# Designing a minibinder against Protein FAM33A

Target, Protein FAM33A from commelinids: MAERHHQAVDEVLKVLGKASRDLAVVQRHLDLEFQRSYPDHANPCKIVARIKKIQEELVSLKELCRELLAEKQDLIDKARTILVGQRSSLQRLLASSGLPPLSESDDIAYTNLNQVILFFFTVSPR

Starting binder: MKKEENEELTEEQKEILDELVEHKESTKENKDYLTEIMYKAAKLSGKSPDKEFSKESIKKKVDKAMEGYVGKELKKVFKVLK

In silico complex, binder last:
């Protein structure tokens, strides 16, 4: 089952990675211009400072995205644990009652329930 | 279904009833946990917390799915207790 549907977070990580690379290219070009030209420090210095701040924020956002991915995986694992426990409890109840164990058709219903739950971990289409 | 204490439940019937009560309580807790998990998962996945993905709508889907999964088997257990 594709329980690791992290499409929205994966897309954000992609965008942040590209932004970081683009900013590094801009910073390198600004450094070269600063070194070659007579200093007009007001604009280049402000741009460098903004780039550095953006880079720091990108690091913080990457850590937040990693935390969100871990939380998503933890939620998936908790849901699976609940479903496995529910199935086990039902099996015990049937056994104690002298009834036959869950059939293959009951496994299909369990699979459908699991698929409904995993749907909520996917990115919403627009 | 009501059973009075003086109707002499067998030890097997008492055990089944205890398991049924435990299962019912666990199912109620699991429905609540699943509802909260699915609500949080929908928010993490960028889904709007209204209409289809409100807590109430999610609870309704969880209730329906759980009844479809366990309801048939619970009816069989109730027949054994009669």
């Amino acid at each position: 089952m594709a329980e690791r549907h992290h499409q929205a977070v994966d897309e954000v990580l992609k965008v942040l990675g590209k932004a970081s690379r683009d900013l590094a290219v801009v910073q390198r070009h600004l450094d070269l211009e600063f070194q070659r030209s007579y200093p007009d420090h007001a604009n280049p210095c402000k741009i460098v400072a903004r780039i550095k701040k953006i880079q720091e924020e990108l690091v913080s956002l990457k850590e937040l995205c990693r935390e969100l991915l871990a939380e998503k995986q933890d939620l998936i694992d908790k849901a699976r644990t609940i479903l496995v426990g529910q199935r086990s409890s039902l099996q015990r109840l049937l056994a104690s009652s002298g009834l036959p164990p869950l059939s293959e058709s009951d496994d299909i219903a369990y699979t459908n329930l699991n698929q409904v739950i995993l749907f909520f971990f996917t990115v919403s289409p627009r | 279904m009501k059973k009075e204490e003086n109707e002499e439940l067998t030890e097997e019937q008492k055990e089944i009833l205890d398991e049924l009560v435990e299962h019912k309580e666990s199912t109620k807790e699991n429905k609540d946990y699943l509802t909260e998990i699915m609500y949080k998962a929908a928010k993490l996945s960028g889904k709007s917390p209204d209409k289809e993905f409100s807590k109430e709508s999610i609870k309704k889907k969880v209730d329906k799915a759980m009844e479809g999964y366990v309801g048939k088997e619970l009816k069989k257990v109730f027949k054994v207790l009669k």

Every structure and binding outcome here is a computed prediction, not a measurement.

## Helix 1 near the target's Leu75

With K40E, is the binder predicted to hold the target more firmly than the starting design does?

Result: Yes, more firmly. The binder's Glu40 rests against the target's Leu75, as Lys40 does, and the binder's Glu19 gains contact with the target's Ser96. The charge reversal may suit nearby target lysines, but the contacts do not establish a cause. This design becomes the reference, the best so far, on which further changes are made.

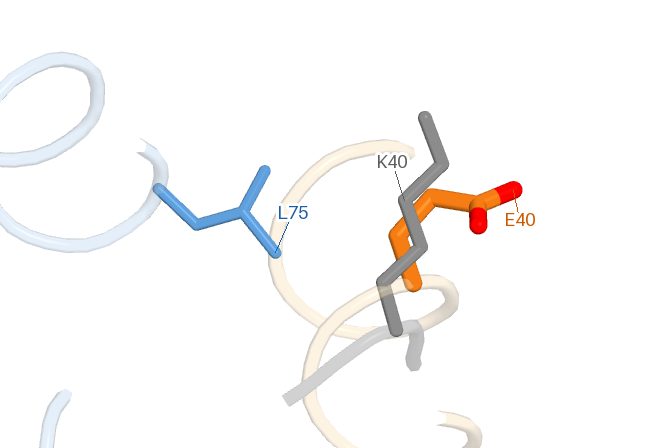
K40E beside the target's Leu75, with the old side chain gray, the new one orange and the target blue. Here and below, any dashes link polar atoms that lie close in one sampled model; the discussion ignores those that don't recur across predictions.

## The hydrophobic faces of both helices

Compare the Y69F, E73S design with the reference: which is predicted to bind more tightly?

Result: The new design. The binder's Phe69 keeps the tyrosine's contacts with the target's Gln86, Ala109, Tyr110 and Leu113, and adds Arg87, Leu90 and Leu102. The binder's Ser73 keeps the target's Leu90 and trades Leu102 for Leu94. Removing a hydroxyl and a charge probably suits this leucine-rich surface, though their effects cannot be separated. Both changes carry forward.

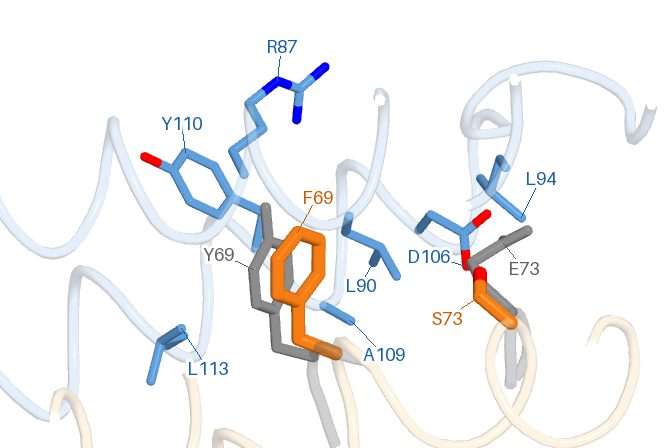
Y69F and E73S among the target's Arg87, Leu90, Leu94, Tyr110 and Leu113.

Is the predicted effect of I16V, E19L, L34M and A42R on affinity positive, negative or null?

Result: Strongly negative, so the reference stays. The binder's Val16, Met34 and Arg42 add contacts with the target's Ser96, Leu83 and Phe120, respectively. However, the binder's Leu19 only grazes the surface, and its Thr27, Ile37 and Ala65 each lose contact with a target partner. Local gains may come at the expense of the overall fit.

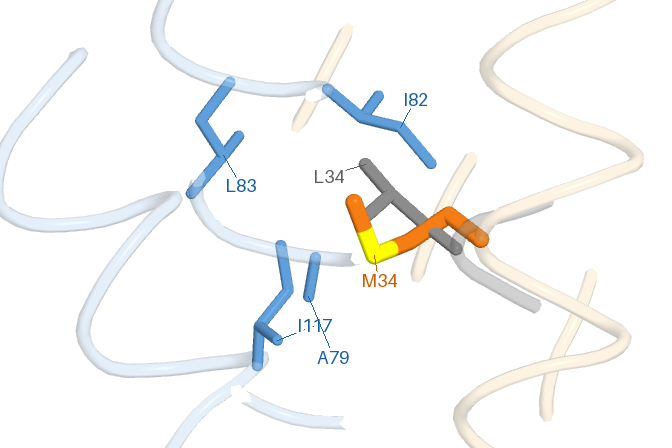
L34M beside the target's Ala79, Ile82, Leu83 and Ile117.

With L34M and S73L, is the binder expected to grip the target more firmly?

Result: No, far less firmly, and the binder cannot be placed reliably. In the reference, the binder's Leu34 sits against the target's Ala79, Ile82 and Ile117, and its Ser73 against the target's Leu90 and Leu94. Both replacements are hydrophobic, so shape or crowding may be the problem. L34M again accompanies a large drop, but is not tested alone.

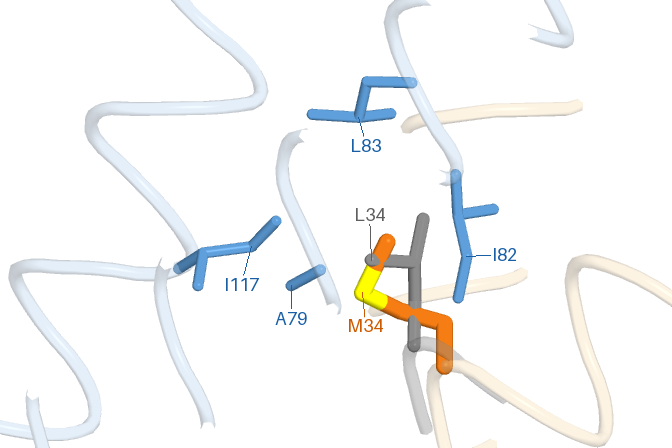
L34M with the target's Ala79, Ile82, Leu83 and Ile117.

Which has the tighter predicted binding, the A41S, A65I design or the reference?

Result: The reference, by far. The binder's Ser41 keeps the target's Phe121 but loses Phe120. The binder's Ile65 meets the same target residues as alanine, Leu113 and Val116, while the binder's Leu34 and Met66 lose the target's Ile117 and Leu113, respectively. The bulkier isoleucine may wedge the surfaces apart, although the polar serine could also contribute.

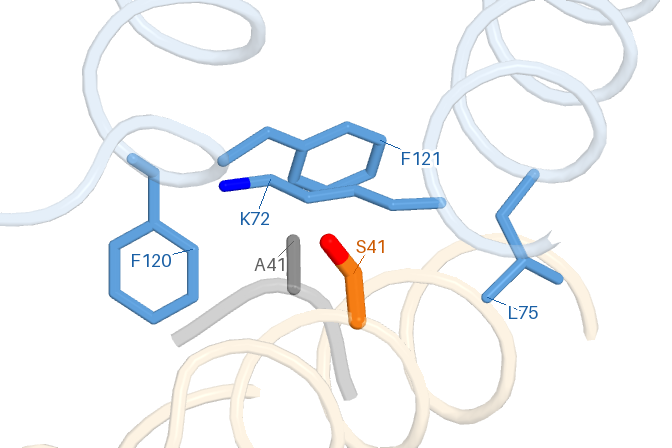
A41S near the target's Lys72, Leu75, Phe120 and Phe121.

## The ends of the interface and the target's Leu93

Is the computed effect of I16L and L44K on affinity positive, negative or null?

Result: About null, and neither change is kept. The binder's Lys44 forms a salt bridge with the target's Glu71 and touches Leu75 instead of Lys72. The binder's Leu16 adds the target's Ser96, but the binder's His23 loses its hydrogen bond to the target's Ser89. A salt bridge at the rim competes with water, which may limit its value.

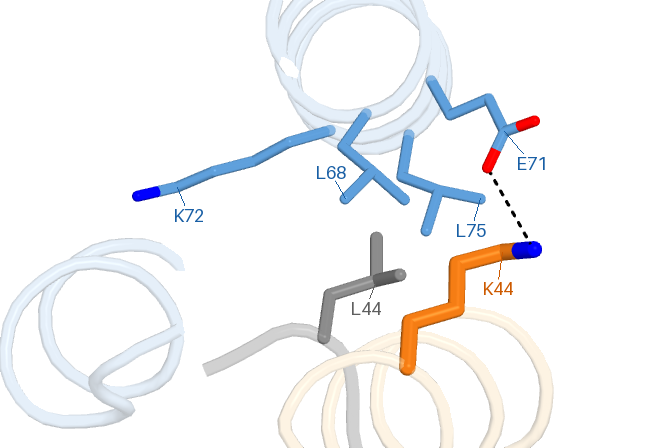
L44K beside the target's Leu68, Glu71, Lys72 and Leu75.

Do M38V and V77S give the binder a firmer predicted hold?

Result: No, a much weaker one, with no dependable model of the complex. In the reference, the binder's Met38 reaches the target's Val116, Ile117 and Phe120, while the binder's Val77 covers the target's Leu93. Shortening one and making the other polar plausibly weakens widely separated hydrophobic patches at once.

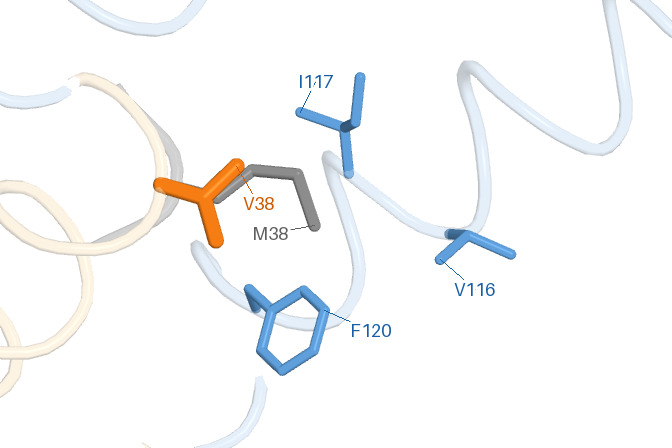
M38V near the target's Val116, Ile117 and Phe120.

Set the I16F, L20F design beside the reference: which is expected to bind more tightly?

Result: The reference. The binder's Phe16 leaves the target's Ser97 for Leu93, which binder position 20 touches both before and after. The rings may crowd each other around that leucine. A new salt bridge joins the binder's Lys76 to the target's Asp106, but does not make up the difference.

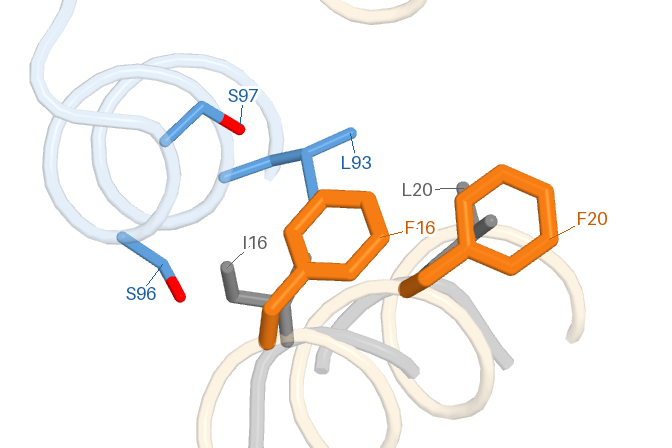
I16F and L20F beside the target's Leu93, Ser96 and Ser97.

Taken together, do H23V, L34A, S73N and V77E have a positive, negative or null effect on predicted affinity?

Result: Strongly negative. The binder's placement is uncertain, so only the old contacts offer clues. Valine cannot reproduce the hydrogen bond from the binder's His23 to the target's Ser89, and alanine removes most of the binder's Leu34 side chain. V77E puts a charge where the binder meets the target's Leu93. Any of these may matter.

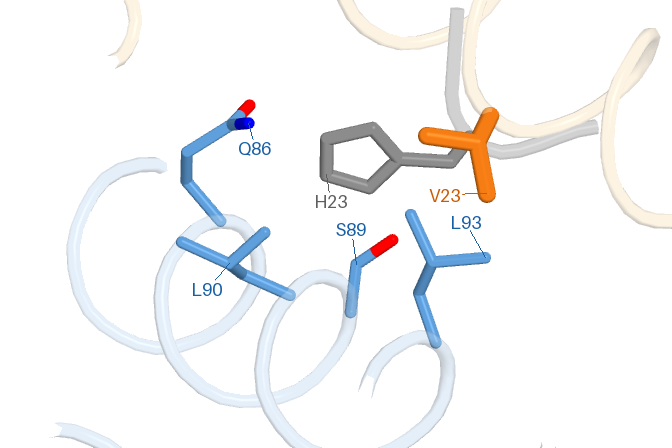
H23V, laid onto the reference's pose, near the target's Gln86, Ser89, Leu90 and Leu93.

## The surface between the target's Leu90 and Tyr110

With S26N and F69M, is the binder predicted to hold on more firmly?

Result: No, far less firmly. The binder's Met69 retains the target's Ala109, Tyr110 and Leu113 but loses Gln86, Arg87, Leu90 and Leu102. Binder position 26 only brushes the target's Gln86 in either form. The missing ring is therefore the likelier cause, since the slender methionine no longer spans the target's helices.

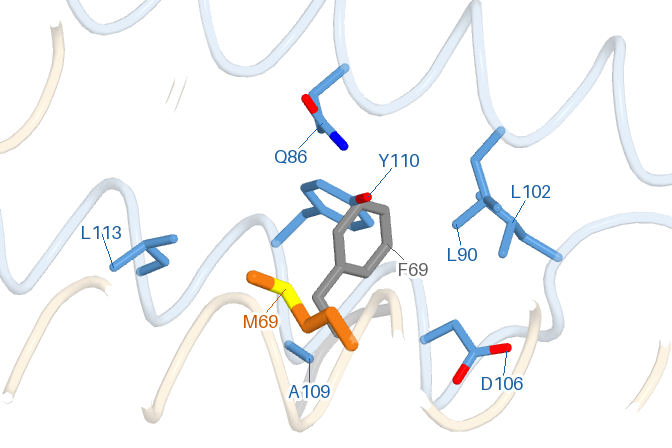
F69M among the target's Gln86, Leu90, Leu102, Ala109, Tyr110 and Leu113.

Compare the F69N design with the reference: which has the stronger computed binding?

Result: The reference, by a wide margin. Of the broad surface under the binder's Phe69, asparagine touches only the target's Ala109, and some helix 1 contacts disappear too. This single change isolates the importance of position 69. A small polar amide apparently cannot replace a large hydrophobic ring here.

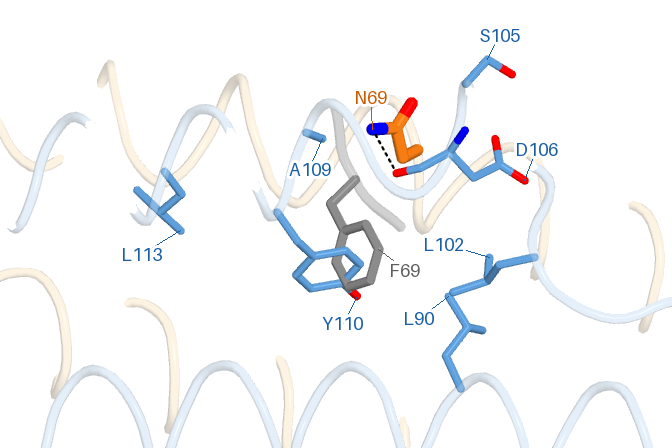
F69N with the target's Leu90, Leu102, Ala109, Tyr110 and Leu113.

## From the target's leucines to its aromatic stretch and tail

Is the predicted effect of E19N, I37V, K72I and V77K on affinity positive, negative or null?

Result: Strongly negative, and no reliable bound arrangement emerges. In the reference, the binder's Ile37 touches the target's Leu75, Lys78, Ala79 and Phe121, a patch that valine may fill less well. V77K again brings charge to a position facing the target's Leu93. With two other changes present, the cause remains open.

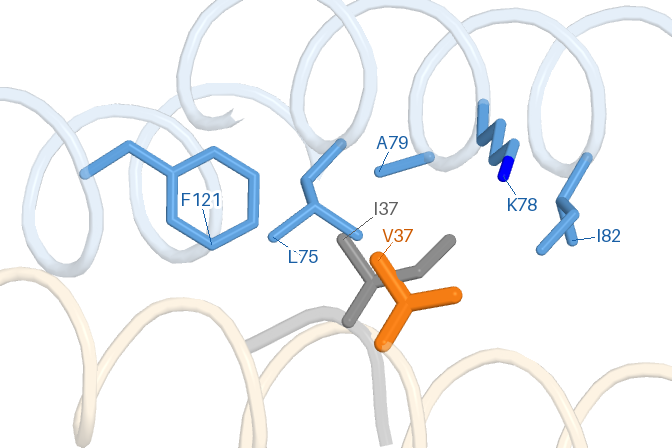
I37V beside the target's Leu75, Lys78, Ala79, Ile82 and Phe121.

Is A41Q expected to give the binder a firmer grip?

Result: No, about the same grip, and the reference stays. The binder's Gln41 keeps the target's Phe121 and exchanges Phe120 for Lys72. The site seems to have room for a longer polar side chain without rewarding it.

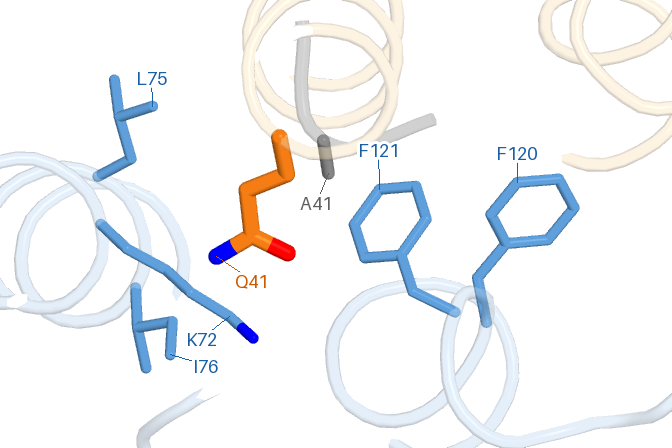
A41Q among the target's Lys72, Leu75, Ile76, Phe120 and Phe121.

Which is predicted to bind more tightly, the reference or the design with K47F, M66Q, K72A and S73F?

Result: The reference, by far; the new complex is too uncertain to interpret. In the reference, the binder's Lys47 and Lys72 hardly engage the target, whereas its Met66 lies against the target's Gln86 and Leu113. Added polarity there, or a bulky ring replacing the binder's Ser73, could disturb the fit of helix 2.

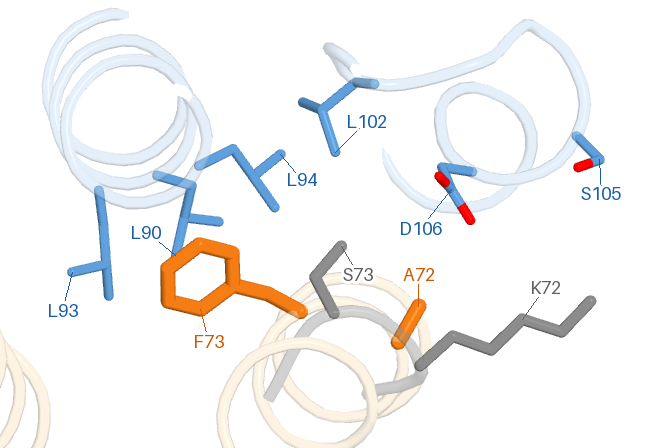
S73F and K72A near the target's Leu90, Leu94, Leu102 and Ser105.

Does I58Y have a positive, negative or null effect on modelled affinity?

Result: Essentially null, so isoleucine stays. Either side chain at binder position 58 leans on the target's Phe120. The larger ring finds no new partner, which suggests that isoleucine already supplies what this spot needs.

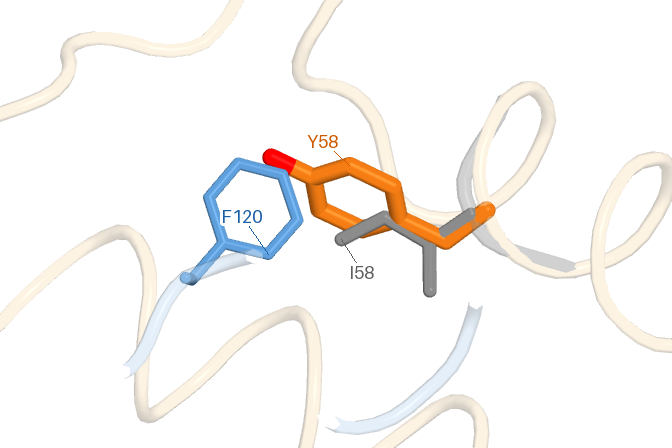
I58Y beside the target's Phe120.

With H23F, M38L, A41Q and K47R, is the binder predicted to hold the target more firmly?

Result: Yes, more firmly, and all four changes enter the reference. The binder's Phe23 gives up histidine's hydrogen bond but still covers the target's Ser89, Leu90 and Leu93, where a nonpolar ring may fit better. The binder's Leu38 keeps the target's Ile117 and Phe120 and trades Val116 for Phe121, which the binder's Gln41 also touches.

In the binder's loop, Arg47 engages the target's tail where lysine makes no steady contact. It touches the target's Val123 and Arg126, despite the latter's like charge, and hydrogen-bonds to the backbone of Ser124. The binder's Ser45 also gains a backbone hydrogen bond with the target's Arg126. This extended interface may explain the gain, but no single change can take the credit, and A41Q alone is about neutral.

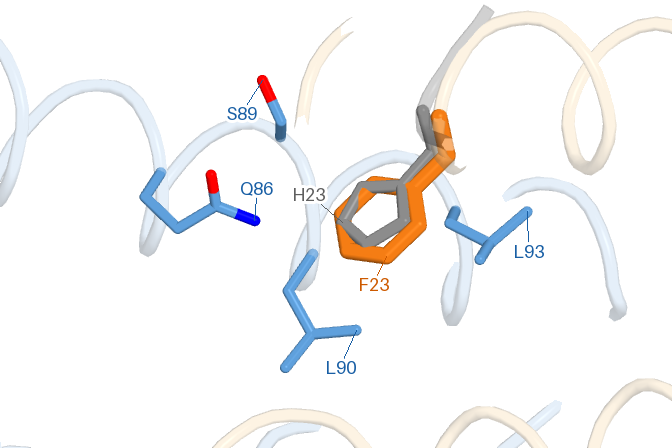
H23F beside the target's Gln86, Ser89, Leu90 and Leu93.

## The middle of the interface, around the target's Ile82 and Gln86

Compare the Y33P, L34S, M66F, F69Y design with the reference: which is expected to bind more tightly?

Result: The reference, by a large margin, and the new design has no trustworthy placement. The binder's Tyr33 and Leu34 both cover the target's Ile82 in the reference. Proline may disrupt that helix, and serine offers little hydrophobic surface. Added bulk at binder position 66 and the restored hydroxyl at 69 could also contribute.

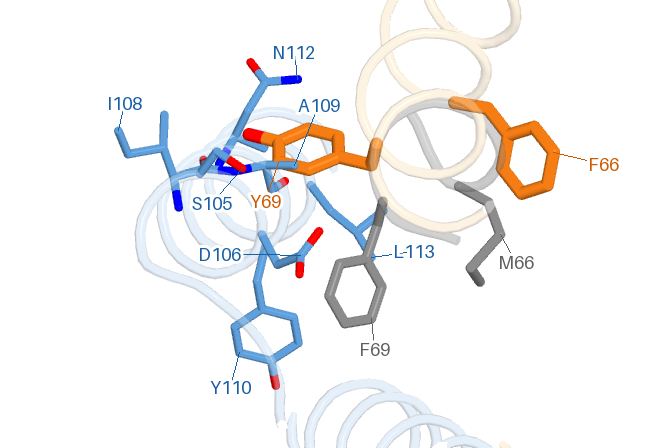
F69Y and M66F, laid onto the reference's pose, near the target's Asp106, Ala109, Tyr110 and Leu113.

Is the predicted effect of N30W and I37L on affinity positive, negative or null?

Result: Strongly negative. The binder's Trp30 spreads over the target's Ile82, Gly85, Gln86 and Ser89 but loses asparagine's hydrogen bond to Gln86. The binder's Leu37 keeps the target's Lys78 while losing Leu75 and Ala79. The wider reach of tryptophan apparently cannot offset the lost bond and poorer fit.

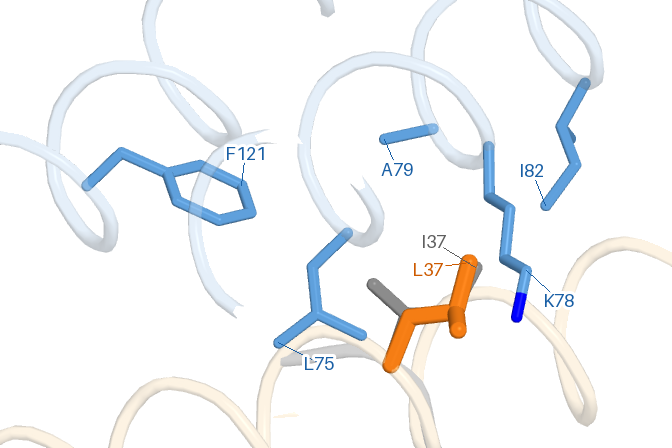
I37L near the target's Leu75, Lys78, Ala79, Ile82 and Phe121.

## The whole interface

The best design carries H23F, M38L, K40E, A41Q, K47R, Y69F and E73S. It is predicted to bind far better than the start, and its interface is modelled with confidence.

Final binder: MKKEENEELTEEQKEILDELVEFKESTKENKDYLTEILYEQAKLSGRSPDKEFSKESIKKKVDKAMEGFVGKSLKKVFKVLK

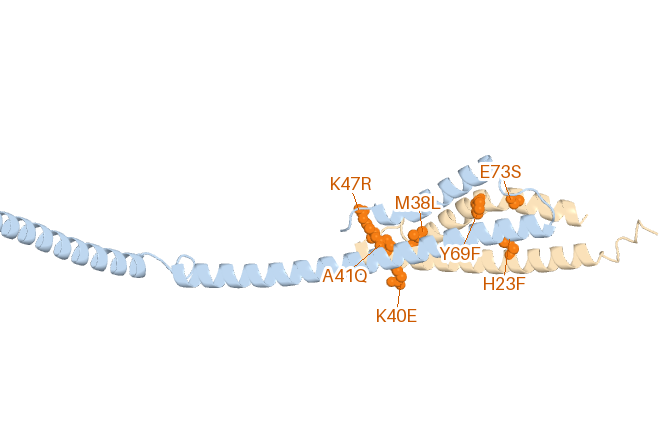
The final complex, with the target pale blue, the binder pale orange and side chains that differ from the start as orange spheres.

The predictions favor a closely fitted hydrophobic face along both binder helices. Its best-supported anchor is the binder's Phe69, whose ring spans from the target's Leu90 to Tyr110 and Leu113. On helix 1, the binder's Leu34, Ile37 and Leu38 supply aliphatic side chains for the target's Leu75, Ala79, Ile82, Ile117 and Phe120. The binder's Leu20, Phe23 and Val77 give the target's Leu93 a nonpolar cover.

The favored polar residues on the binder are Thr27 and Asn30, which hydrogen-bond to the target's Gln86, and Ser45 and Arg47, which bond to the backbone of its tail. Glutamate fares better than lysine at binder position 40, small residues remain at 65 and 73, and positions 41 and 58 tolerate larger ones.

The predictions argue most directly against a small polar residue at binder position 69. They also disfavor designs that replace the binder's Leu34 or Ile37, make 77 polar or charged, put rings at both 16 and 20, or add bulk at 30, 65 or 73. Those changes occur only in combinations, so each warning is tentative.